Side-chain changes in an antibody Fv designed against a Crocinitomicaceae transcriptional repressor

The target, a transcriptional repressor from Crocinitomicaceae or possibly one domain of it, had the sequence: MENLLTKKNIRVTDFRTSVLEIFLKYKNAISITVIEENLEKYDRITLYRTIKTFLKKGLIHEINVAGESTKLALCGQECMPDNHQHNHLHFHCNQCLNVYCLPIPDPHKVELKNFKIDEYEIIASGTCNNCLNQTNLSS

The starting design was an antibody Fv: VH: EVKLEESGGGLVQPGGSMKLSCVASGFTSEFYGYNWVRQSPEKGLEWVAEIDIFGDVDVTYYAESVKGRFTISSDKSKRSVYLQMNNLRAEDTGIYFCSLGIESTEYWGQGTLVTVSS VL: QAVVTQESALTTSPGETVTLTCRSSTGGGSDVDDANWVQEKPDHLFTGLIGGTTNRMPGVPARFSGSLIGDKAALTITGAQTDDEAIYFCALEIGDSWVFGGGTKLTVL

This is the structural model for those sequences.
């Protein structure tokens, strides 16, 4: 628990640990509203400062979801503050509506003539493993 | 290339009111914080206010010297941030800058001059 | 209220390495965990250099770096250039507030 904060150069506090525990509880990307619902007593200013610290230190990253509040997910070990590229896929489950940050092998980079790409995201949608296991699949 | 443009400064008498605007263009993140920072010869740089707009409820922060007199607000659709300044005092005189980023000080505007004088 | 302290002035020469420092009056080590460095050039031209104590902002030359030295945040310019002559401000997040230092005037002769 404290090792994750310390590895990202984040000074450990009880509140920061509580917020990290919420991220660890979920396997999917979560909104700030979900974080707030899991906190018993909190100061909203302190929470927003904590989220910003986690973002700038590379502990979490943002995932944009059309028509919804932006979601947040724990970064993998390759998410460094200086690394603006991600080798991750954001998987949107059409059944449970959860968003997962999944590792992918070395993706092919898209190169465009006369355009400068500053970043890109890989988004897929379909049925997640949990929903596949709960549905009656025909082969 | 984020670009920031402040406007709304000018001359105002003590006790008066003024509203500053800051318009952002270029690529931004909803997790950027928006700040007002002022500069005066007497106090140098002084942080004034910040607004975070990435949750369902905006979160605002104020320096003690301006609490109760200044209100920071935003209009996400116009990519704009405002500073409503009431009950102005001579010590509020300065050049007011809008700044933003995850660190809130990454990108800066050109500043707008506010002069509070009789 | 916390006061953020910086050197008032430093002089260096082209090609030299210079380090500017920043600390809070309360001496709390957590105050320098989130330090910002900003450059001011004439006509109030502000440029963000470093955030989060160590993160160089996009477009900022690699000769600028941020670090911790004891209880201080530090800005190091490795191989100073004449156009690095400027005022450098540190801002520390203390509680819910940002507090700027008085600025360091860097002269490059």
């Amino acid at each position: 628990m404290e090792n994750l904060l310390t590895k990202k150069n984040i000074r450990v506090t009880d509140f920061r640990t509580s917020v990290l525990e919420i991220f660890l509880k979920y396997k999917n990307a979560i909104s700030i509203t979900v974080i707030e619902e899991n906190l018993e007593k909190y100061d909203r200013i302190t929470l927003y400062r904590t989220i910003k610290t986690f973002l700038k230190k590379g502990l979490i990253h943002e995932i944009n979801v059309a028509g919804e509040s932006t979601k947040l997910a724990l970064c993998g070990q390759e998410c460094m503050p200086d690394n603006h590229q991600h080798n991750h896929l954001h998987f949107h489950c059409n059944q449970c509506l959860n968003v997962y940050c999944l590792p992918i092998p070395d993706p092919h980079k898209v190169e465009l003539k006369n355009f400068k790409i500053d970043e890109y995201e890989i988004i897929a949608s379909g049925t997640c493993n949990n929903c596949l296991n709960q549905t009656n699949l025909s082969s | 290339e984020v670009k920031l443009e402040e406007s709304g400064g000018g001359l105002v008498q003590p006790g008066g009111s003024m509203k500053l605007s800051c318009v952002a263009s270029g690529f931004t993140s909803e997790f950027y914080g928006y700040n007002w920072v002022r500069q005066s010869p007497e106090k140098g740089l002084e942080w004034v206010a910040e607004i975070d707009i990435f949750g369902d409820v905006d979160v605002t922060y104020y320096a003690e010297s301006v609490k109760g007199r200044f209100t920071i607000s935003s209009d996400k659709s116009k990519r704009s941030v405002y500073l409503q300044m009431n009950n102005l005092r001579a010590e509020d005189t300065g050049i007011y800058f809008c700044s933003l980023g995850i660190e809130s000080t990454e990108y800066w505007g050109q500043g707008t001059l506010v002069t509070v004088s009789s | 209220q916390a006061v953020v302290t910086q050197e008032s002035a430093l002089t260096t020469s082209p090609g030299e390495t210079v380090t500017l420092t920043c600390r809070s009056s309360t001496g709390g080590g957590s105050d320098v965990d989130d330090a910002n460095w900003v450059q001011e050039k004439p006509d109030h031209l502000f440029t963000g250099l470093i955030g989060g104590t160590t993160n160089r902002m996009p477009g900022v030359p690699a000769r600028f770096s941020g670090s911790l030295i004891g209880d201080k945040a530090a800005l190091t310019i490795t191989g100073a250039q004449t156009d690095d002559e400027a005022i450098y401000f540190c801002a520390l997040e203390i509680g819910d507030s940002w507090v700027f230092g008085g600025g360091t005037k860097l002269t490059v002769l």

The site centred on a helical, strongly basic stretch of the target bearing Ile45, Tyr48, Arg49, Lys52, Lys56 and Lys57. Arg11 lay on one flank, and Leu55, Glu62, Thr70 and Leu72 formed a patch on the other. Binder residues are prefixed H: (heavy chain) or L: (light chain) and numbered sequentially along each chain; residues without a prefix belong to the target. All structures and outcomes described here were computed, and none came from an assay. Each mutant was built on, and compared with, the current lead, initially the starting design.

H:Glu103→Gly, in CDR-H3, improved predicted binding. The glutamate had lain against Lys56 and formed a salt bridge with it, whereas glycine only grazed Lys52 and Lys56. Elsewhere, H:Phe31 gained contact with Ile32 and L:Ser30 lost its packing against Arg11. The contacts did not readily explain why surrendering a salt bridge should help, although removing the side chain may have let the loop settle more comfortably. This mutant became the current lead.

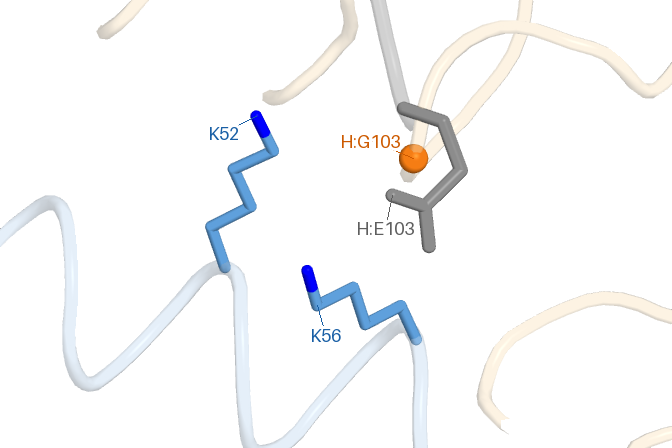
H:Glu103→Gly beside Lys52 and Lys56, with the old side chain in gray, the new one in orange and target residues in blue. In every panel, a dashed line is a polar contact in that particular model; the discussion ignores those that don't recur across predictions.

L:Gly52→Ile + L:Glu93→Asp underperformed in silico. In CDR-L2, isoleucine pressed against Lys56 and Lys57, which glycine had only brushed. In CDR-L3, the shorter aspartate lost the glutamate's salt bridge to Lys56 and merely skimmed Arg49. The pose shifted: H:Phe54 gained Ile51, but H:Phe31 left Ile32 and the backbone hydrogen bond between L:Asp33 and Lys57 disappeared. Added bulk or shortened reach could have been responsible, and neither change was kept.

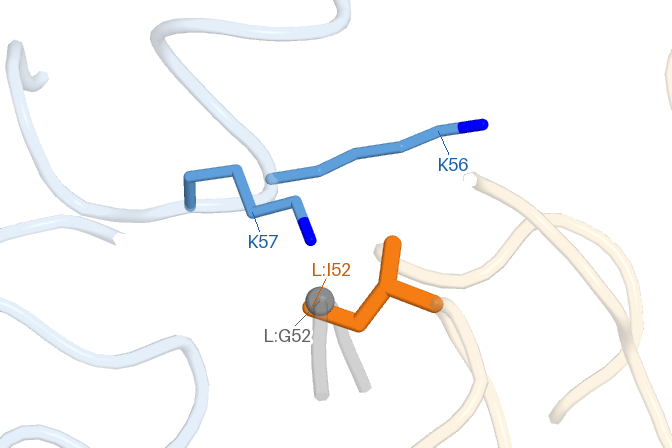
L:Gly52→Ile with Lys56 and Lys57.

Predicted binding improved with L:Asp33→Glu + L:Met57→Asn. In the current lead, the CDR-L1 aspartate had offered only its backbone hydrogen bond to Lys57. Glutamate, longer by a methylene group, kept that bond and formed salt bridges with Arg11 and Arg16. L:Asn57 in CDR-L2 came lightly against Asp82, where methionine had made no stable contact. H:Ser104 also gained a hydrogen bond to Lys52, and L:Asp34 packed against Lys57. The salt bridges offered a plausible explanation, but the two changes were not separated. Both were carried forward.

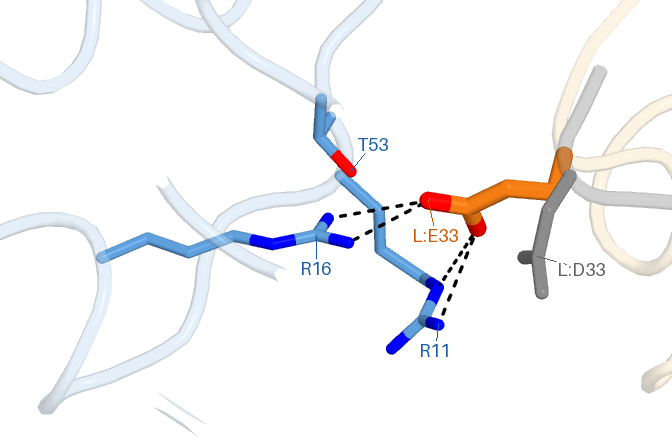
L:Asp33→Glu with Arg11, Arg16 and Thr53.

L:Asp31→Pro left predicted binding essentially unchanged. This CDR-L1 aspartate had no persistent contact with the target, while proline rested against Arg11. The added contact apparently counted for little, or was offset by the loss of a negative charge near a basic surface. The current lead was retained.

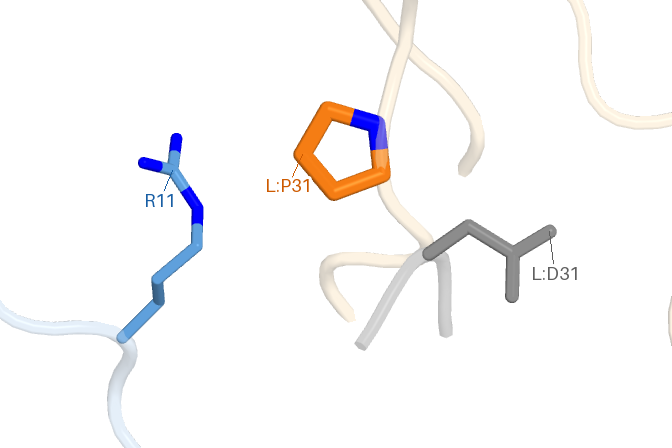
L:Asp31→Pro next to Arg11.

L:Glu33→Ser was predicted to be harmful. Serine, short and neutral, barely reached Arg16, and the salt bridges to both arginines were lost along with the backbone hydrogen bond to Lys57. Together with the earlier aspartate, this single change suggested that the position benefited from both negative charge and length. Glutamate stayed.

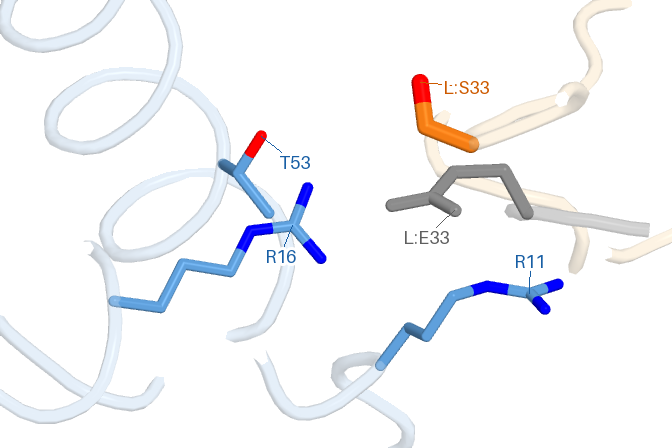
L:Glu33→Ser with Arg11, Arg16 and Thr53.

The CDR-H1 mutant H:Glu30→Lys + H:Gly33→Val outperformed the current lead in silico. Lysine made the same contacts as glutamate, a backbone hydrogen bond to Glu62 and packing against Thr70, though it removed a like charge from the vicinity of Glu62. Valine packed against Lys52, whose hydrocarbon stem can support a small nonpolar group and which glycine had scarcely touched. L:Asn36 gained a hydrogen bond to Lys56. Against this, H:Ser29 and H:Ser104 lost their hydrogen bonds to Glu62 and Lys52, respectively, and H:Ile102 came away from Leu55. Either change might have supplied the benefit, and the pair entered the current lead.

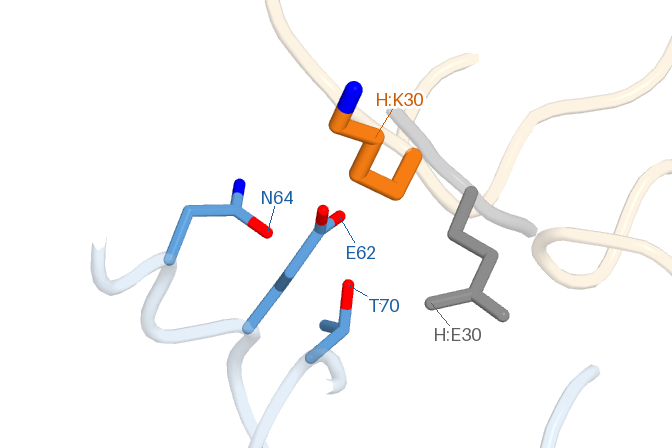
H:Glu30→Lys with Glu62, Asn64 and Thr70.

With H:Lys30→Gly + L:Ser30→Glu, predicted binding was about the same. Glycine gave up the packing against Thr70 but preserved the hydrogen bond to Glu62, which needed only the backbone. H:Ser29 regained its bond to Glu62 as H:Phe31 lost its own. In CDR-L1, glutamate made no lasting contact where serine had grazed Arg11. Unless the changes cancelled, the lysine side chain was dispensable. Neither was adopted.

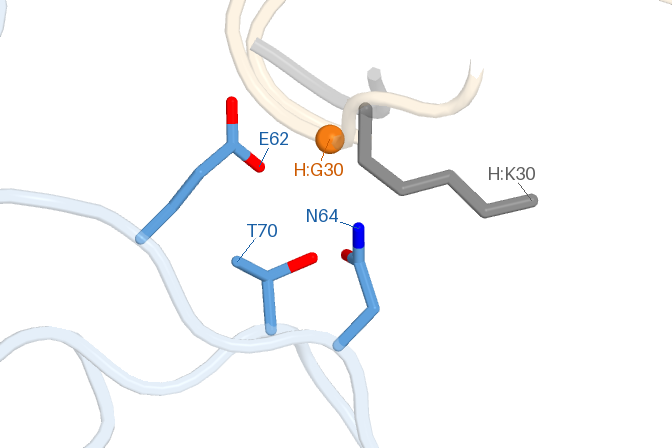
H:Lys30→Gly with Glu62, Asn64 and Thr70.

L:Gly52→Ser reduced predicted binding. Serine formed a hydrogen bond to the backbone of Lys56, which glycine had only brushed, and L:Glu93 gained a salt bridge to that lysine. However, L:Glu33 lost its backbone hydrogen bond to Lys57, L:Asp34 its packing on Lys57, and H:Val33 its packing on Lys52. Even a small side chain here seemed to disturb the neighbouring contacts, so glycine remained.

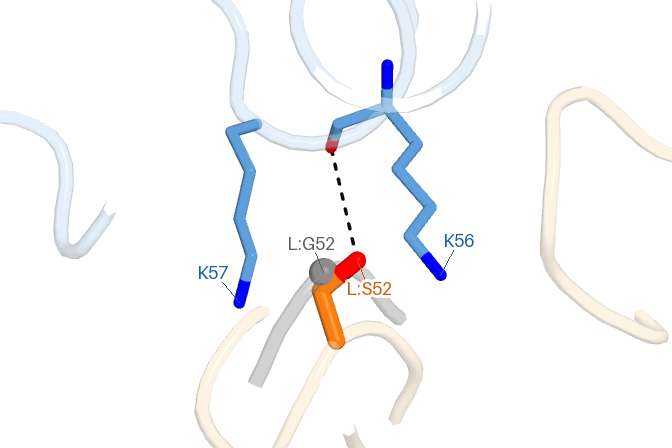
L:Gly52→Ser with Lys56 and Lys57.

H:Gly103→Ser + L:Arg56→Phe underperformed by a wide margin in silico. The CDR-L2 arginine had packed against Asp82 and formed a salt bridge with it; phenylalanine could not pair with the carboxylate and hardly touched it. Serine packed against Lys56, which glycine had only skirted. H:Ser29, H:Ile102 and L:Gly52 gained contacts, but H:Val33 slipped off Lys52, L:Asp34 stopped packing on Lys57, and L:Asn36 lost its hydrogen bond to Lys56. Both the missing charge pair and crowding at Lys56 were possible causes, and the mutant was set aside.

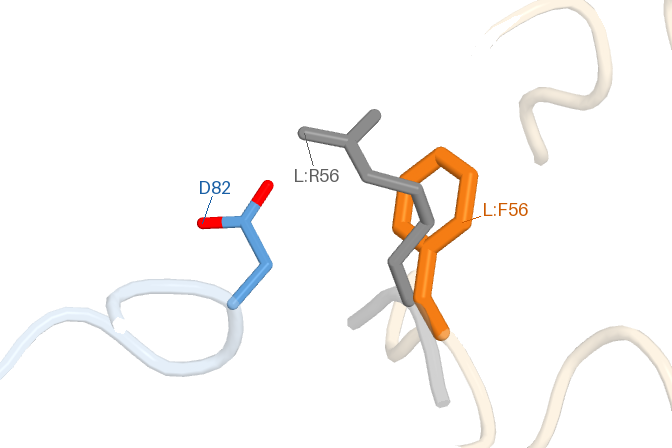
L:Arg56→Phe with Asp82.

Predicted binding was sharply reduced by L:Gly52→Tyr + L:Glu93→Asp. Unlike glycine, tyrosine lay across Thr53, Lys56 and Lys57 and made a backbone hydrogen bond to Lys57. Aspartate formed a salt bridge with Arg49, where glutamate had by then only grazed Lys52. Despite these and some heavy-chain gains, L:Asp34 lost its salt bridge to Lys56, H:Val59 left Ile45, and L:Glu33 lost its backbone bond to Lys57. That bond had also vanished with isoleucine and serine at L:52, suggesting that the position had little room, although the aspartate's share of the decline was unresolved. The current lead stood.

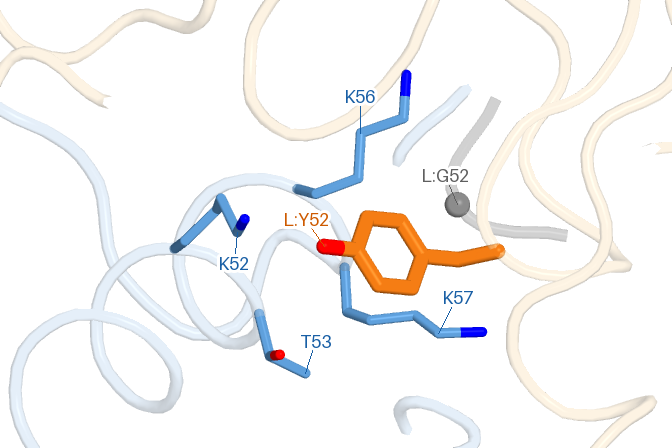
L:Gly52→Tyr with Lys52, Thr53, Lys56 and Lys57.

H:Phe54→Ile, in CDR-H2, was predicted to be harmless. Isoleucine kept the ring's packing against Tyr48 and Lys52 and added Ile51. H:Asp56 gained a salt bridge to Arg44 and a backbone hydrogen bond to Tyr48, while H:Val57 lost contact with Tyr48. A hydrophobic side chain thus appeared sufficient, aromatic or not, but with no clear gain phenylalanine was kept.

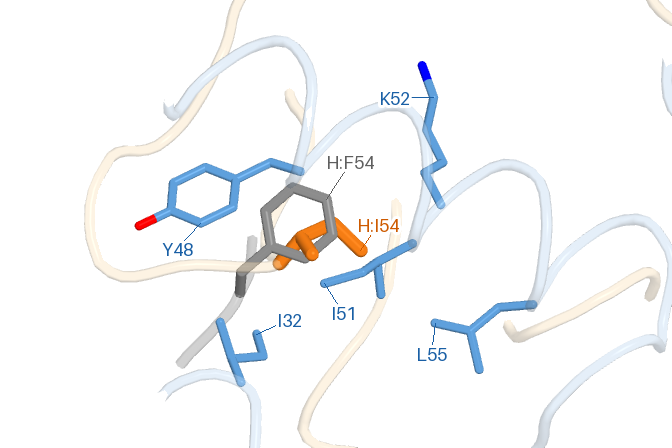
H:Phe54→Ile among Ile32, Tyr48, Ile51, Lys52 and Leu55.

H:Ser29→Thr made no appreciable difference to predicted binding. With its extra methyl group, this CDR-H1 residue packed against Glu62, where serine had only approached Glu62 and Asn64. The framework residue H:Tyr61 meanwhile lost its hydrogen bond to Arg49. The position seemed to accept either small hydroxyl residue, and serine stayed.

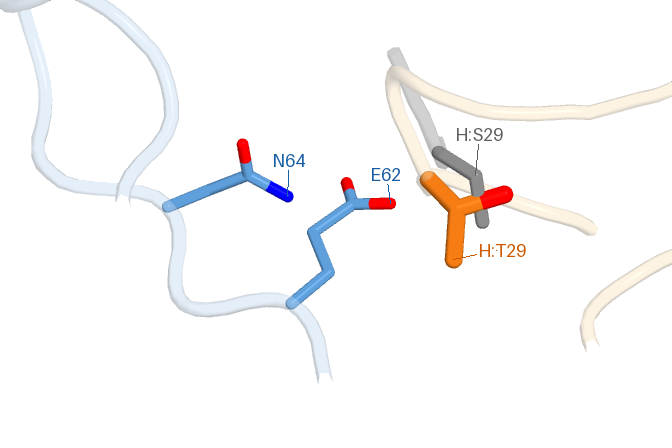
H:Ser29→Thr with Glu62 and Asn64.

L:Thr54→Glu + L:Gly95→Gln performed on a par with the current lead in silico. The CDR-L2 glutamate formed a hydrogen bond with Asn9, which threonine had scarcely reached, while neither glycine nor glutamine in CDR-L3 engaged the target. A hydrogen bond at the edge of the site may have been worth little more than the bonds to water it replaced. The changes were not retained.

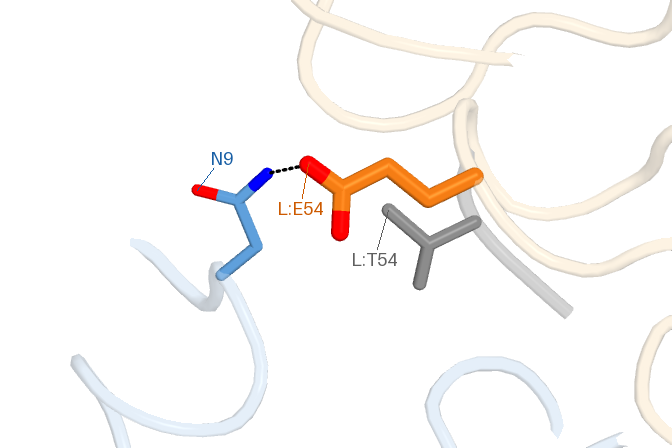
L:Thr54→Glu beside Asn9.

H:Val59→Ser + L:Asn55→Tyr was predicted to be very harmful. In CDR-H2, valine had packed against Ile45, and the smaller, polar serine lost hold of it. In CDR-L2, asparagine had lightly touched Lys56, Lys57, Gly58 and Met80; tyrosine merely grazed Lys56 and Pro81. H:Ile102 and L:Gly52 gained contacts, but L:Glu33 lost its salt bridge to Arg16 and L:Asp34 both its packing and its salt bridge with Lys57. Lost hydrophobic contact, a ring unsettling the light-chain loops, or both could have accounted for the result. The mutant was dropped.

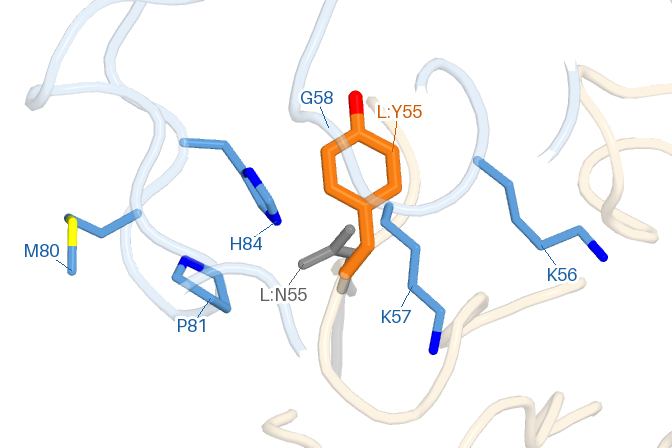
L:Asn55→Tyr with Lys56, Lys57, Gly58, Met80, Pro81 and His84.

L:Ser30→Glu on its own left predicted binding unchanged. Serine had only brushed Arg11, and glutamate again found no stable partner. Proximity to a basic surface was apparently not enough to make an added acid useful, and serine was kept.

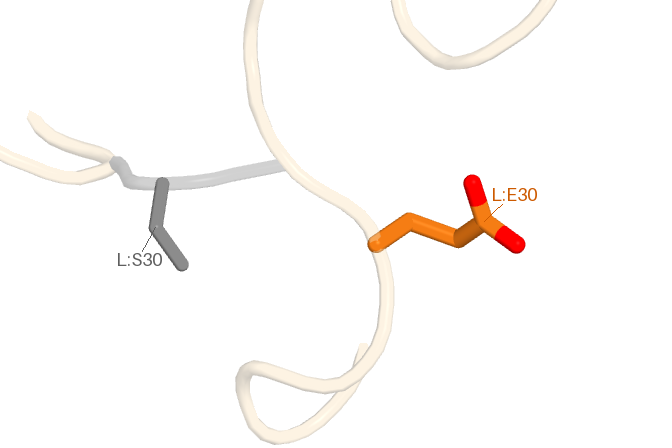
L:Ser30→Glu, with the old binder laid onto the new pose and no target residue close enough to be drawn.

The best design overall carried H:Glu30→Lys + H:Gly33→Val + H:Glu103→Gly + L:Asp33→Glu + L:Met57→Asn. It far outperformed the starting design in silico, and its interface was predicted with confidence. Its sequence was: VH: EVKLEESGGGLVQPGGSMKLSCVASGFTSKFYVYNWVRQSPEKGLEWVAEIDIFGDVDVTYYAESVKGRFTISSDKSKRSVYLQMNNLRAEDTGIYFCSLGIGSTEYWGQGTLVTVSS VL: QAVVTQESALTTSPGETVTLTCRSSTGGGSDVEDANWVQEKPDHLFTGLIGGTTNRNPGVPARFSGSLIGDKAALTITGAQTDDEAIYFCALEIGDSWVFGGGTKLTVL

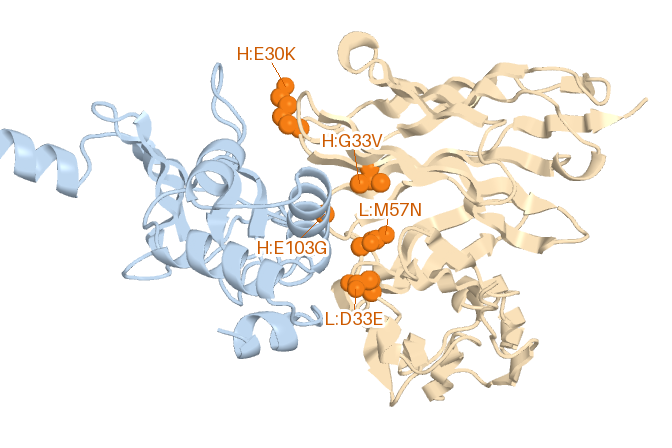
The final complex, with the target in pale blue, the binder in pale orange and side chains that differ from the start as orange spheres.

Taken together, the predictions favored acids that actually reached the target's basic residues. The clearest case was the long carboxylate of L:Glu33 at Arg11 and Arg16. In the final model, L:Asp34 also paired with Lys56 and Lys57, H:Glu50 and H:Asp52 with Lys52, and L:Asp96 with Arg49, though these were never varied. The acidic Asp82 was met by a basic residue, L:Arg56. Nonpolar side chains completed the interface: H:Phe31 against Ile32, Leu55, Thr70 and Leu72, H:Val33 against Lys52, phenylalanine or isoleucine at H:54 against Tyr48 and Lys52, and H:Val59 against Ile45.

Near Lys56 and Lys57, the predictions favored leaving space, with glycine at L:52 and H:103. They disfavored a short, neutral residue at L:33 and every side chain tried at L:52. Replacing L:Arg56 or L:Asn55 with an aromatic residue, or H:Val59 with serine, also warranted caution, although each was tested only alongside another change. Added peripheral contacts brought no predicted benefit, and new contacts in the centre were a poor trade when they came at the cost of the existing hold on Lys57.